The target is low molecular weight phosphotyrosine protein phosphatase.

Target sequence: RCLRAKMAEQAPKSVLFVCLGNICRSPIAEAVFRKLVTDQNVSDKWRIDSAATSTYEVGNPPDYRGQNCMKKHGVPMNHVARQVTKEDFVTFDYMLCMDESNLRDLTRKSHQVNNSKAKIELLGSYDPQKQLIIEDPYYGNESDFETVYQQCLRCCRAFLEKAH

Starting nanobody, numbered sequentially rather than by an antibody scheme: ELQLVESGGGLVQAGGSLTVSCAASGFTLSKYNMHWSRQAPGKERELVATINIRGSTYYADTVKGRFTISRDNAKNTLYLQMNSLKPEDTAMYYCARVEVKRFRLIYWGQGTQVTVSG

The two are predicted to dock like this:
Amino acid sequence: RCLRAKMAEQAPKSVLFVCLGNICRSPIAEAVFRKLVTDQNVSDKWRIDSAATSTYEVGNPPDYRGQNCMKKHGVPMNHVARQVTKEDFVTFDYMLCMDESNLRDLTRKSHQVNNSKAKIELLGSYDPQKQLIIEDPYYGNESDFETVYQQCLRCCRAFLEKAH
Amino acid sequence: ELQLVESGGGLVQAGGSLTVSCAASGFTLSKYNMHWSRQAPGKERELVATINIRGSTYYADTVKGRFTISRDNAKNTLYLQMNSLKPEDTAMYYCARVEVKRFRLIYWGQGTQVTVSG
């Protein structure tokens, strides 16, 4: 196997999952995607992170209900909430967000950035079941976190298949 | 009444140090996520440092290693120790309380001006 050919065909791709606070939805999407690429032995082909459109939870770990949900499904999740930066728009290939408010915020921020390369999309646009919006479970209960997990799993699997 | 009152700003030479304070009243400071943000003229407000209810801290890359956030629960006061100051640190510095339980809101103080010359 030629190293030059491998590097050319499998240059690392990058995805940033984004939600309002970076403690409920986007860490779950990040963790699910990381597990998918790890299980397929392609984790070295991806740079994966998550971030917030706001400062509400910067510095905090994921919501404990999301942590419990991921533990139940055997999905490792470790993250510290951070805010989206201008650098993110020029360094990530994809920015996949959870709802229309996230999309509007990211689109507005991208217009303030020279040479933005990121493709800004709803993660739910990849859902085979056509559930476009991944609702914020923050004020909900544990079953809402399970719904987010299932949506993220479907969407991340489809995204990985389409993004090669 | 909920109040956040920043103080301790002023003029300081590049390379110098300064501590700004935020006295909180009307609530127990240690029961909330607190942060410092700053805003230079003509720029957007940016996050500087956070301290959560468990005491864990987080810093913007532009201030890591130079700034330290802390709190004194007996005085109900939040602090930002700023060392190795640069002209780029010149800004109005704001204390903030983050409310997330019922509604996602940020309560801001009035700010204290820090000016770094040279």

All structures and effects of substitutions described here are computational predictions, not measurements.

The first mutant changes I to V at position 106 in CDR3, and plausibly binds worse than the starting design, according to the prediction. The isoleucine rests against target Y56, whereas with valine the binder cannot be placed reliably. Valine is one carbon shorter, which suggests that a hydrophobic side chain needs sufficient reach to meet this ring. The starting sequence remains the working design.

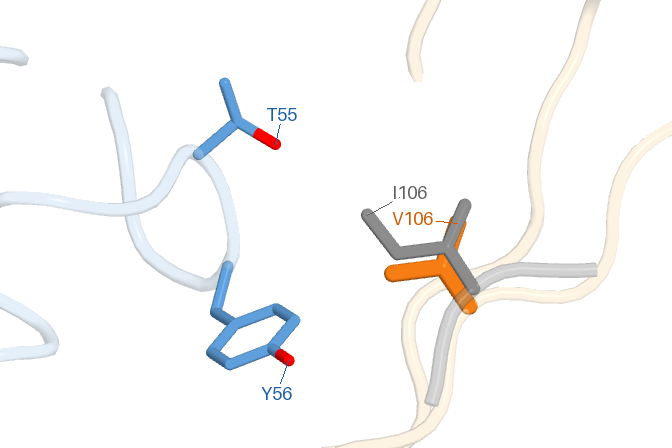
I to V at position 106 beside target T55 and Y56, with the old side chain gray, the new one orange and target residues blue. Only one of the repeated predictions is pictured each time, with dashes for its possible hydrogen bonds; the text counts only contacts that most of the models share.

A mutant combining K to N at position 101 with R to T at position 102 is predicted to engage the target less strongly than the working design. In CDR3, K101 only grazes target Y138 and Y139, while the R102 backbone hydrogen-bonds to target Y139. The mutant has no dependable pose and is set aside. Altered loop shape or lost positive charge could be responsible, and neither substitution can be singled out.

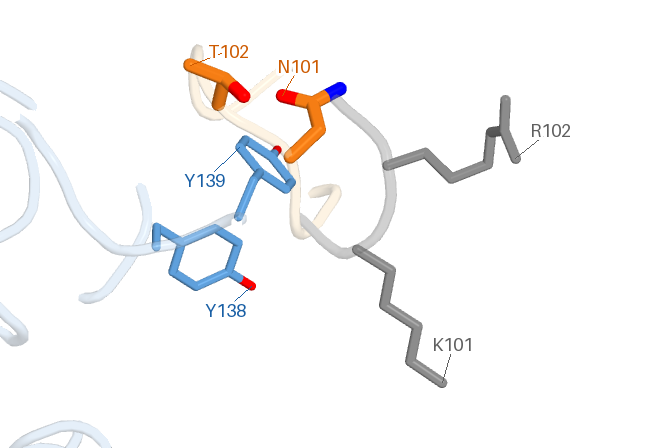
K to N at position 101 and R to T at position 102, overlaid on the earlier pose near target Y138 and Y139.

Substituting L to Y at position 105 in CDR3 is predicted to enhance affinity greatly. Both residues make only marginal contact with target Y56. Nearby, binder V100 now packs against that tyrosine, while binder R104 loses its backbone hydrogen bond to it. These contacts do not readily explain so large a gain, although the aromatic ring may help settle the loop. Y105 enters the working design.

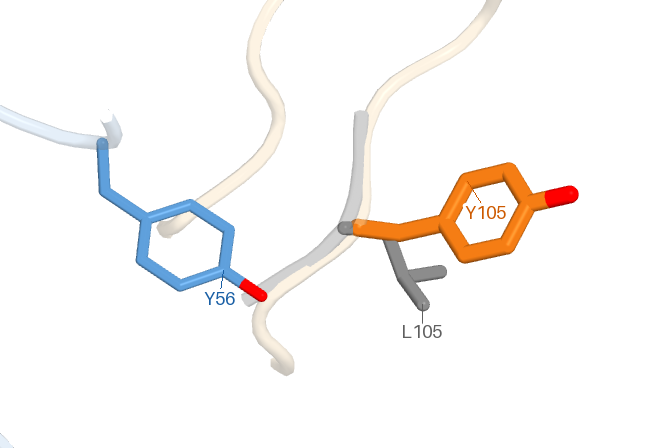
L to Y at position 105, shown with target Y56.

Judged against this working design, N to V at position 52 in CDR2 confers greatly diminished predicted binding. The asparagine hydrogen-bonds to target N60, and the valine mutant yields no trustworthy complex. A valine side chain can neither donate nor accept a hydrogen bond, so loss of this polar pairing is a likely cause. N52 stays.

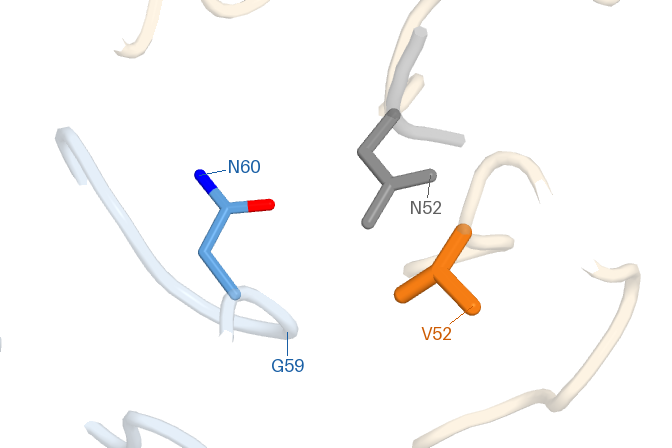
N to V at position 52, shown with target G59 and N60.

With Y to N at position 58, also in CDR2, the nanobody is expected to bind far worse. The binder's tyrosine lies against target V58, G59 and R82, but with asparagine the binding arrangement becomes uncertain. A small polar amide probably cannot replace the broad surface that a ring lays over this stretch of loop, and the tyrosine is retained.

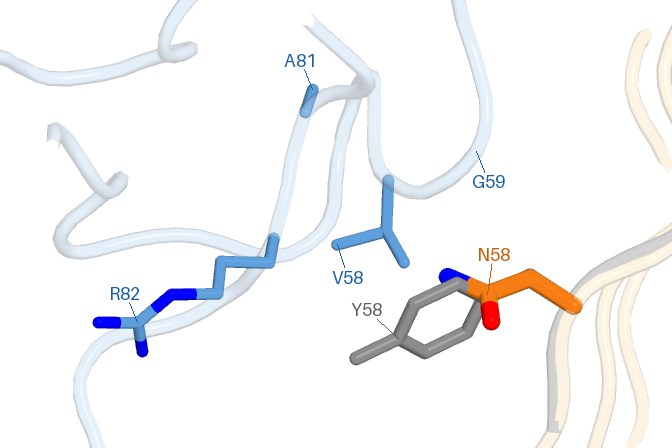
Y to N at binder position 58, overlaid on the earlier pose near target V58, G59, A81 and R82.

The mutant carrying V to T at position 100 in CDR3 is modelled as engaging the target more strongly than the working design. Threonine preserves the packing against target Y56 and Y138 and the backbone hydrogen bonds to target Y138 and Y139, and it adds a hydrogen bond to Y138. Because it has nearly the shape of valine, it apparently supplies a useful hydroxyl without disturbing the fit. T100 is carried forward.

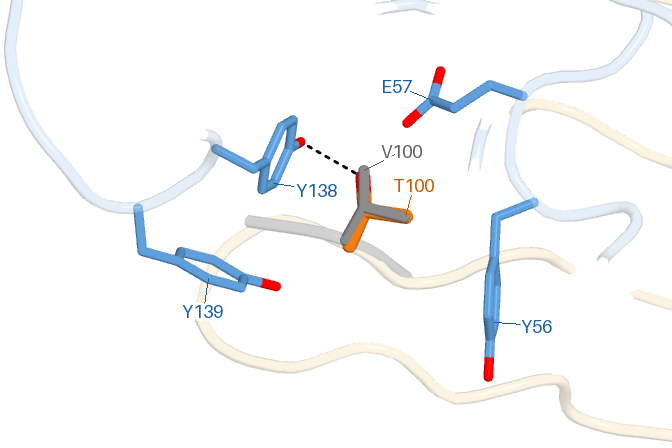
V to T at position 100 among target Y56, E57, Y138 and Y139.

Together, N to Q at position 33 in CDR1 and R to V at position 54 in CDR2 are predicted to enhance affinity. Binder N33 merely brushes target Y56, E57 and N60, whereas the longer glutamine hydrogen-bonds to target N60 and the backbone of target V58. Binder T50 gives up its own bond to that backbone. Neither residue at position 54 holds a consistent target contact, so the structure points toward glutamine, although this mutant alone cannot apportion the gain. Both substitutions join the working design.

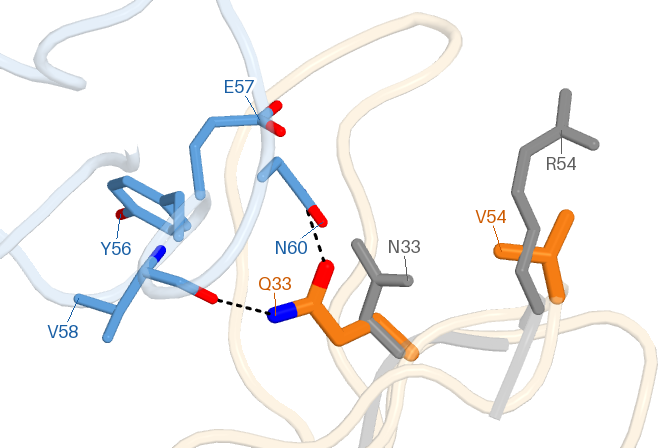
N to Q at position 33 and R to V at position 54, with target Y56, E57, V58 and N60.

Relative to the working design, Q to N at position 33 combined with R to Y at position 104 in CDR3 confers much weaker computed binding. Binder R104 packs against target L20, Y56 and Y138 and forms a salt bridge with target D136. Tyrosine keeps that packing, adding contact with target E57 and a backbone hydrogen bond to target Y139, but has no charge for the bridge. The glutamine's hydrogen bonds also disappear, as do the bond from binder H35 to the target T55 backbone and the packing of binder T100 against target Y56. Either substitution may contribute, and neither is kept.

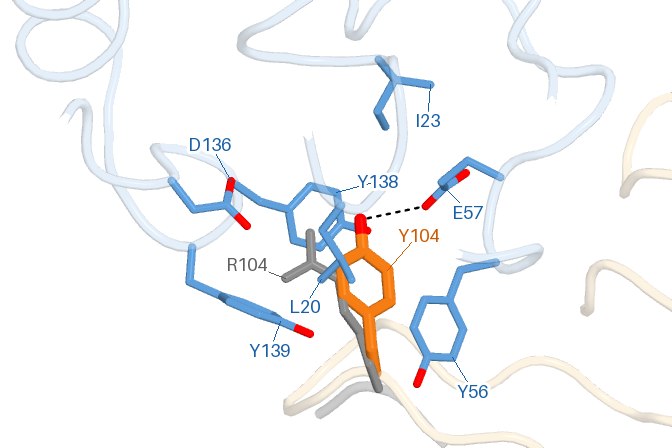
R to Y at position 104, with target residues including L20, Y56, D136 and Y138.

With Q to N at position 33 as its only substitution, the nanobody is predicted to bind worse. The shorter amide loses the hydrogen bonds to target V58 and N60. Binder T50 regains its bond to the target V58 backbone, but binder H35 loses its bond to target T55. Since binder V54 is unchanged, this comparison isolates a benefit of glutamine, which is retained. It also suggests that tyrosine at position 104 added to the preceding mutant's larger decline.

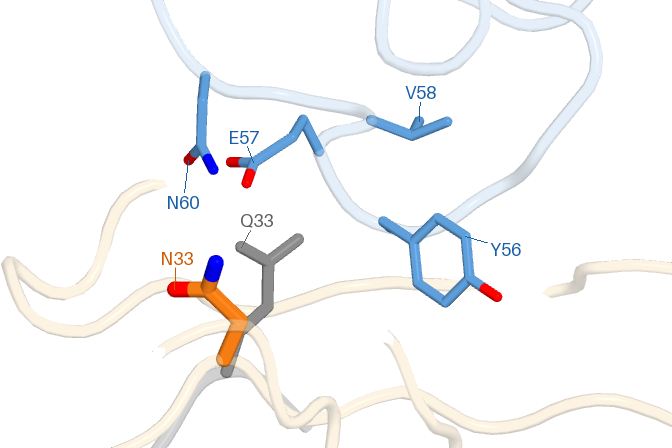
Q to N at position 33 beside target Y56, E57, V58 and N60.

The mutant with K to G at position 101 is expected to engage the target less strongly than the working design. Neither residue makes much contact itself, yet neighboring binder T100 loses its packing and side-chain hydrogen bond with target Y138, along with its backbone bond to target Y139. The flexibility of glycine may loosen the part of CDR3 that presents the threonine. Lysine stays.

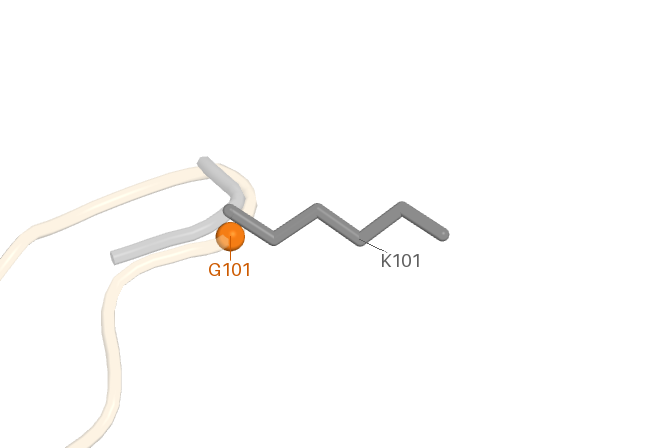
K to G at position 101, with no target residue close enough to be drawn.

Pairing K to L at position 101 with F to W at position 103 is predicted to reduce affinity sharply. Leucine only skims target E57, Y138 and Y139. The backbone hydrogen bond from binder F103 to target Y139 gives way to a glancing contact, and the binder shifts on the target. The bulkier ring or the replacement of a charged residue by a hydrophobic one might reshape CDR3, but their effects cannot be separated. The pair is dropped.

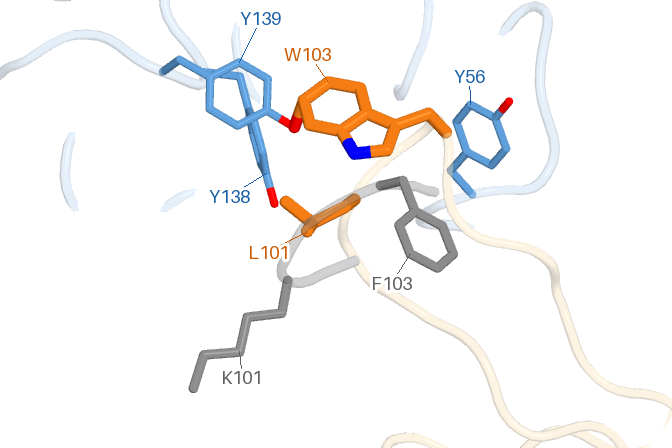
K to L at position 101 and F to W at position 103 near target Y56, Y138 and Y139, with the old binder overlaid on the new pose.

Judged against the working design, F to R at position 103 confers essentially no change in predicted binding. Arginine maintains the backbone hydrogen bond to target Y139. That such different side chains perform alike suggests that this position contributes mainly through its main chain, though it need not accept every residue. The working design keeps F103.

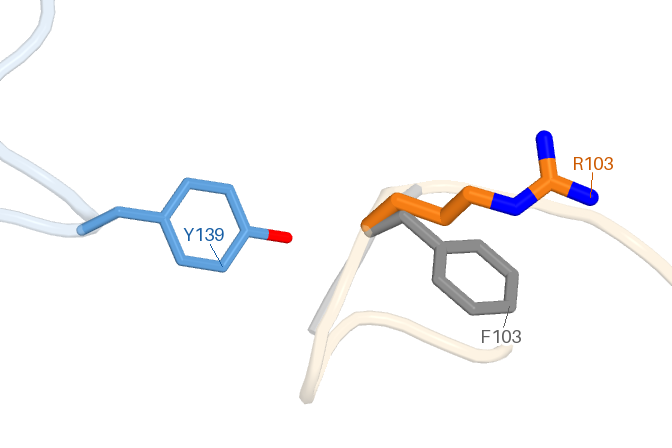
F to R at position 103, shown with target Y139.

With I to Q at position 106, the nanobody is expected to bind far worse. Glutamine still lies against target Y56 and adds a hydrogen bond to target T55, while binder R104 recovers its backbone bond to target Y56. The contacts therefore do not explain the decline. Burying a polar amide may cost more than these bonds return, which, together with the valine result, would imply a need for both hydrophobicity and size. Isoleucine remains.

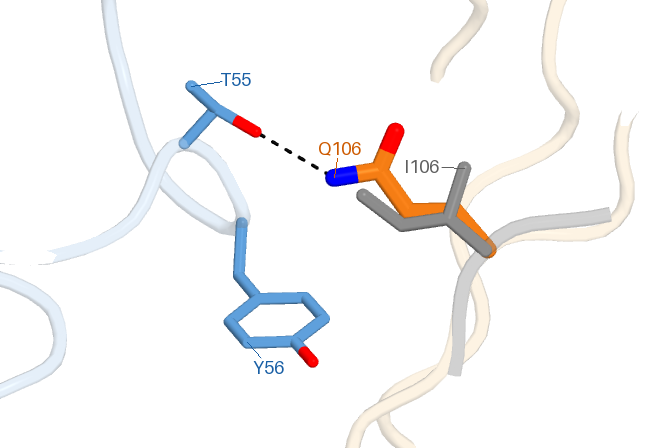
I to Q at position 106 beside target T55 and Y56.

The mutant bearing R to M at position 104 is modelled as engaging the target much less strongly than the working design. Methionine is long and flexible but cannot form arginine's salt bridge with target D136, and no reliable pose emerges to show whether it preserves the packing. Both uncharged replacements at this position accompany large declines, consistent with an important role for the charge. R104 is kept.

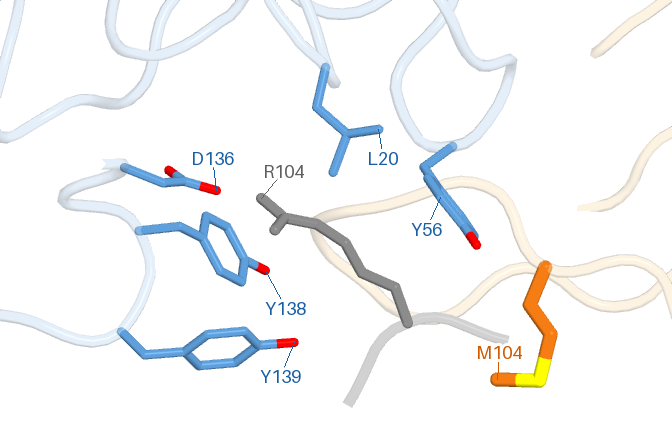
R to M at position 104, overlaid on the earlier pose among target L20, Y56, D136, Y138 and Y139.

Combining T to Y at position 50 in CDR2 with K to F at position 101 is predicted to reduce affinity greatly. In the working design, T50 sits against target V58 and K101 scarcely reaches target Y139, whereas the mutant's placement is unresolved. Tyrosine may crowd a space suited to threonine, or phenylalanine may disturb CDR3. Neither effect is isolated, and neither substitution is adopted.

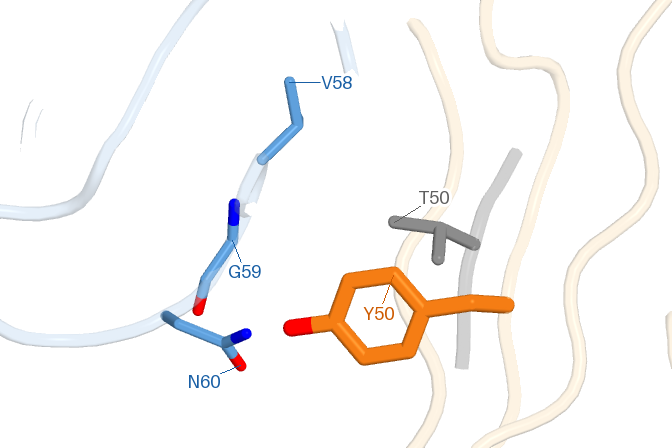
T to Y at position 50 beside target V58, G59 and N60.

Compared with the working design, Q to N at position 33 together with K to R at position 101 confers diminished computed binding. Arginine, like lysine, has only a faint contact with target Y139. The other changes repeat those of asparagine alone: the glutamine's bonds and the bond from binder H35 to target T55 vanish, while binder T50 again bonds to target V58. Position 33 thus probably accounts for the decline, with no evident compensation from arginine, and the working design stands.

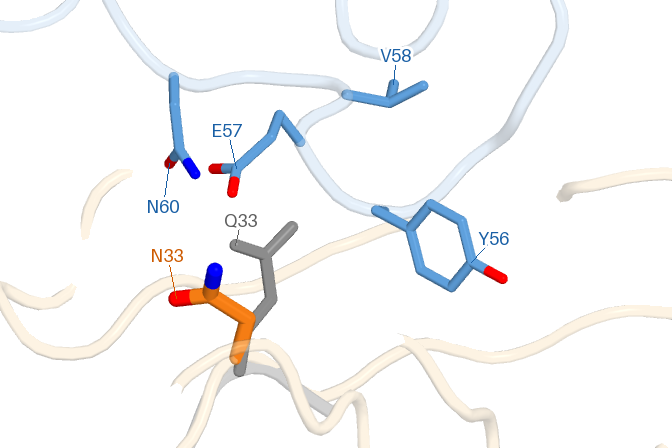
Q to N at position 33, shown with target Y56, E57, V58 and N60.

The highest-ranked design of the series carries N to Q at position 33, R to V at position 54, V to T at position 100 and L to Y at position 105. It is predicted to bind far better than the starting nanobody, and its interface is modelled with confidence.

Final sequence: ELQLVESGGGLVQAGGSLTVSCAASGFTLSKYQMHWSRQAPGKERELVATINIVGSTYYADTVKGRFTISRDNAKNTLYLQMNSLKPEDTAMYYCARVETKRFRYIYWGQGTQVTVSG

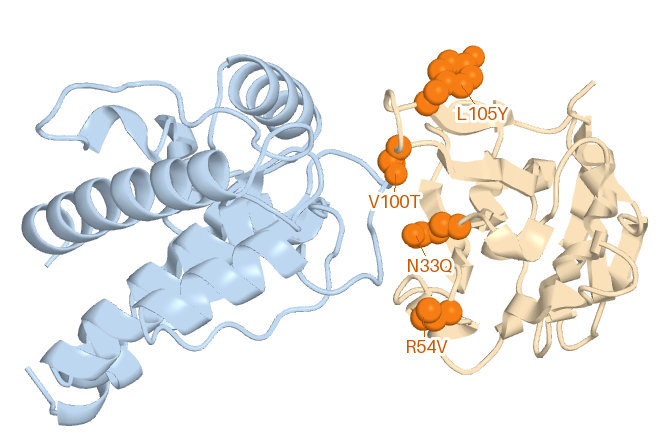
The final complex, with the target pale blue, the binder pale orange and side chains that differ from the start as orange spheres.

The predictions favor a binder that holds two target loops, T55 to N60 and D136 to Y139. Along the first, binder L47, T50 and Y58 surround target V58, while binder V98, T100, R104 and I106 gather around target Y56. An aromatic ring is preferred at binder position 58, and a sufficiently large hydrophobic side chain at 106. Polar contacts complete this surface: binder N52 pairs with target N60, glutamine at 33 reaches partners that asparagine cannot, and binder H35 bonds to the target T55 backbone. Outside these loops, framework E44 bonds to target Q112, a contact whose importance is untested.

At the second loop, the predictions favor arginine at binder position 104 opposite target D136, threonine at 100 beside target Y138, and a CDR3 backbone able to hydrogen-bond to target Y139. Residues with little direct contact also matter, since tyrosine at 105 is strongly preferred to leucine and glycine at 101 is disfavored. The changes to avoid, on this computed evidence, are removing the charge at 104, the amide at 52 or the ring at 58, shortening the side chain at 33 or 106, and placing a polar residue at 106, even one that adds a hydrogen bond. Bulkier residues at 50 and 103 and hydrophobic ones at 101 also warrant caution, although they appear only in paired substitutions.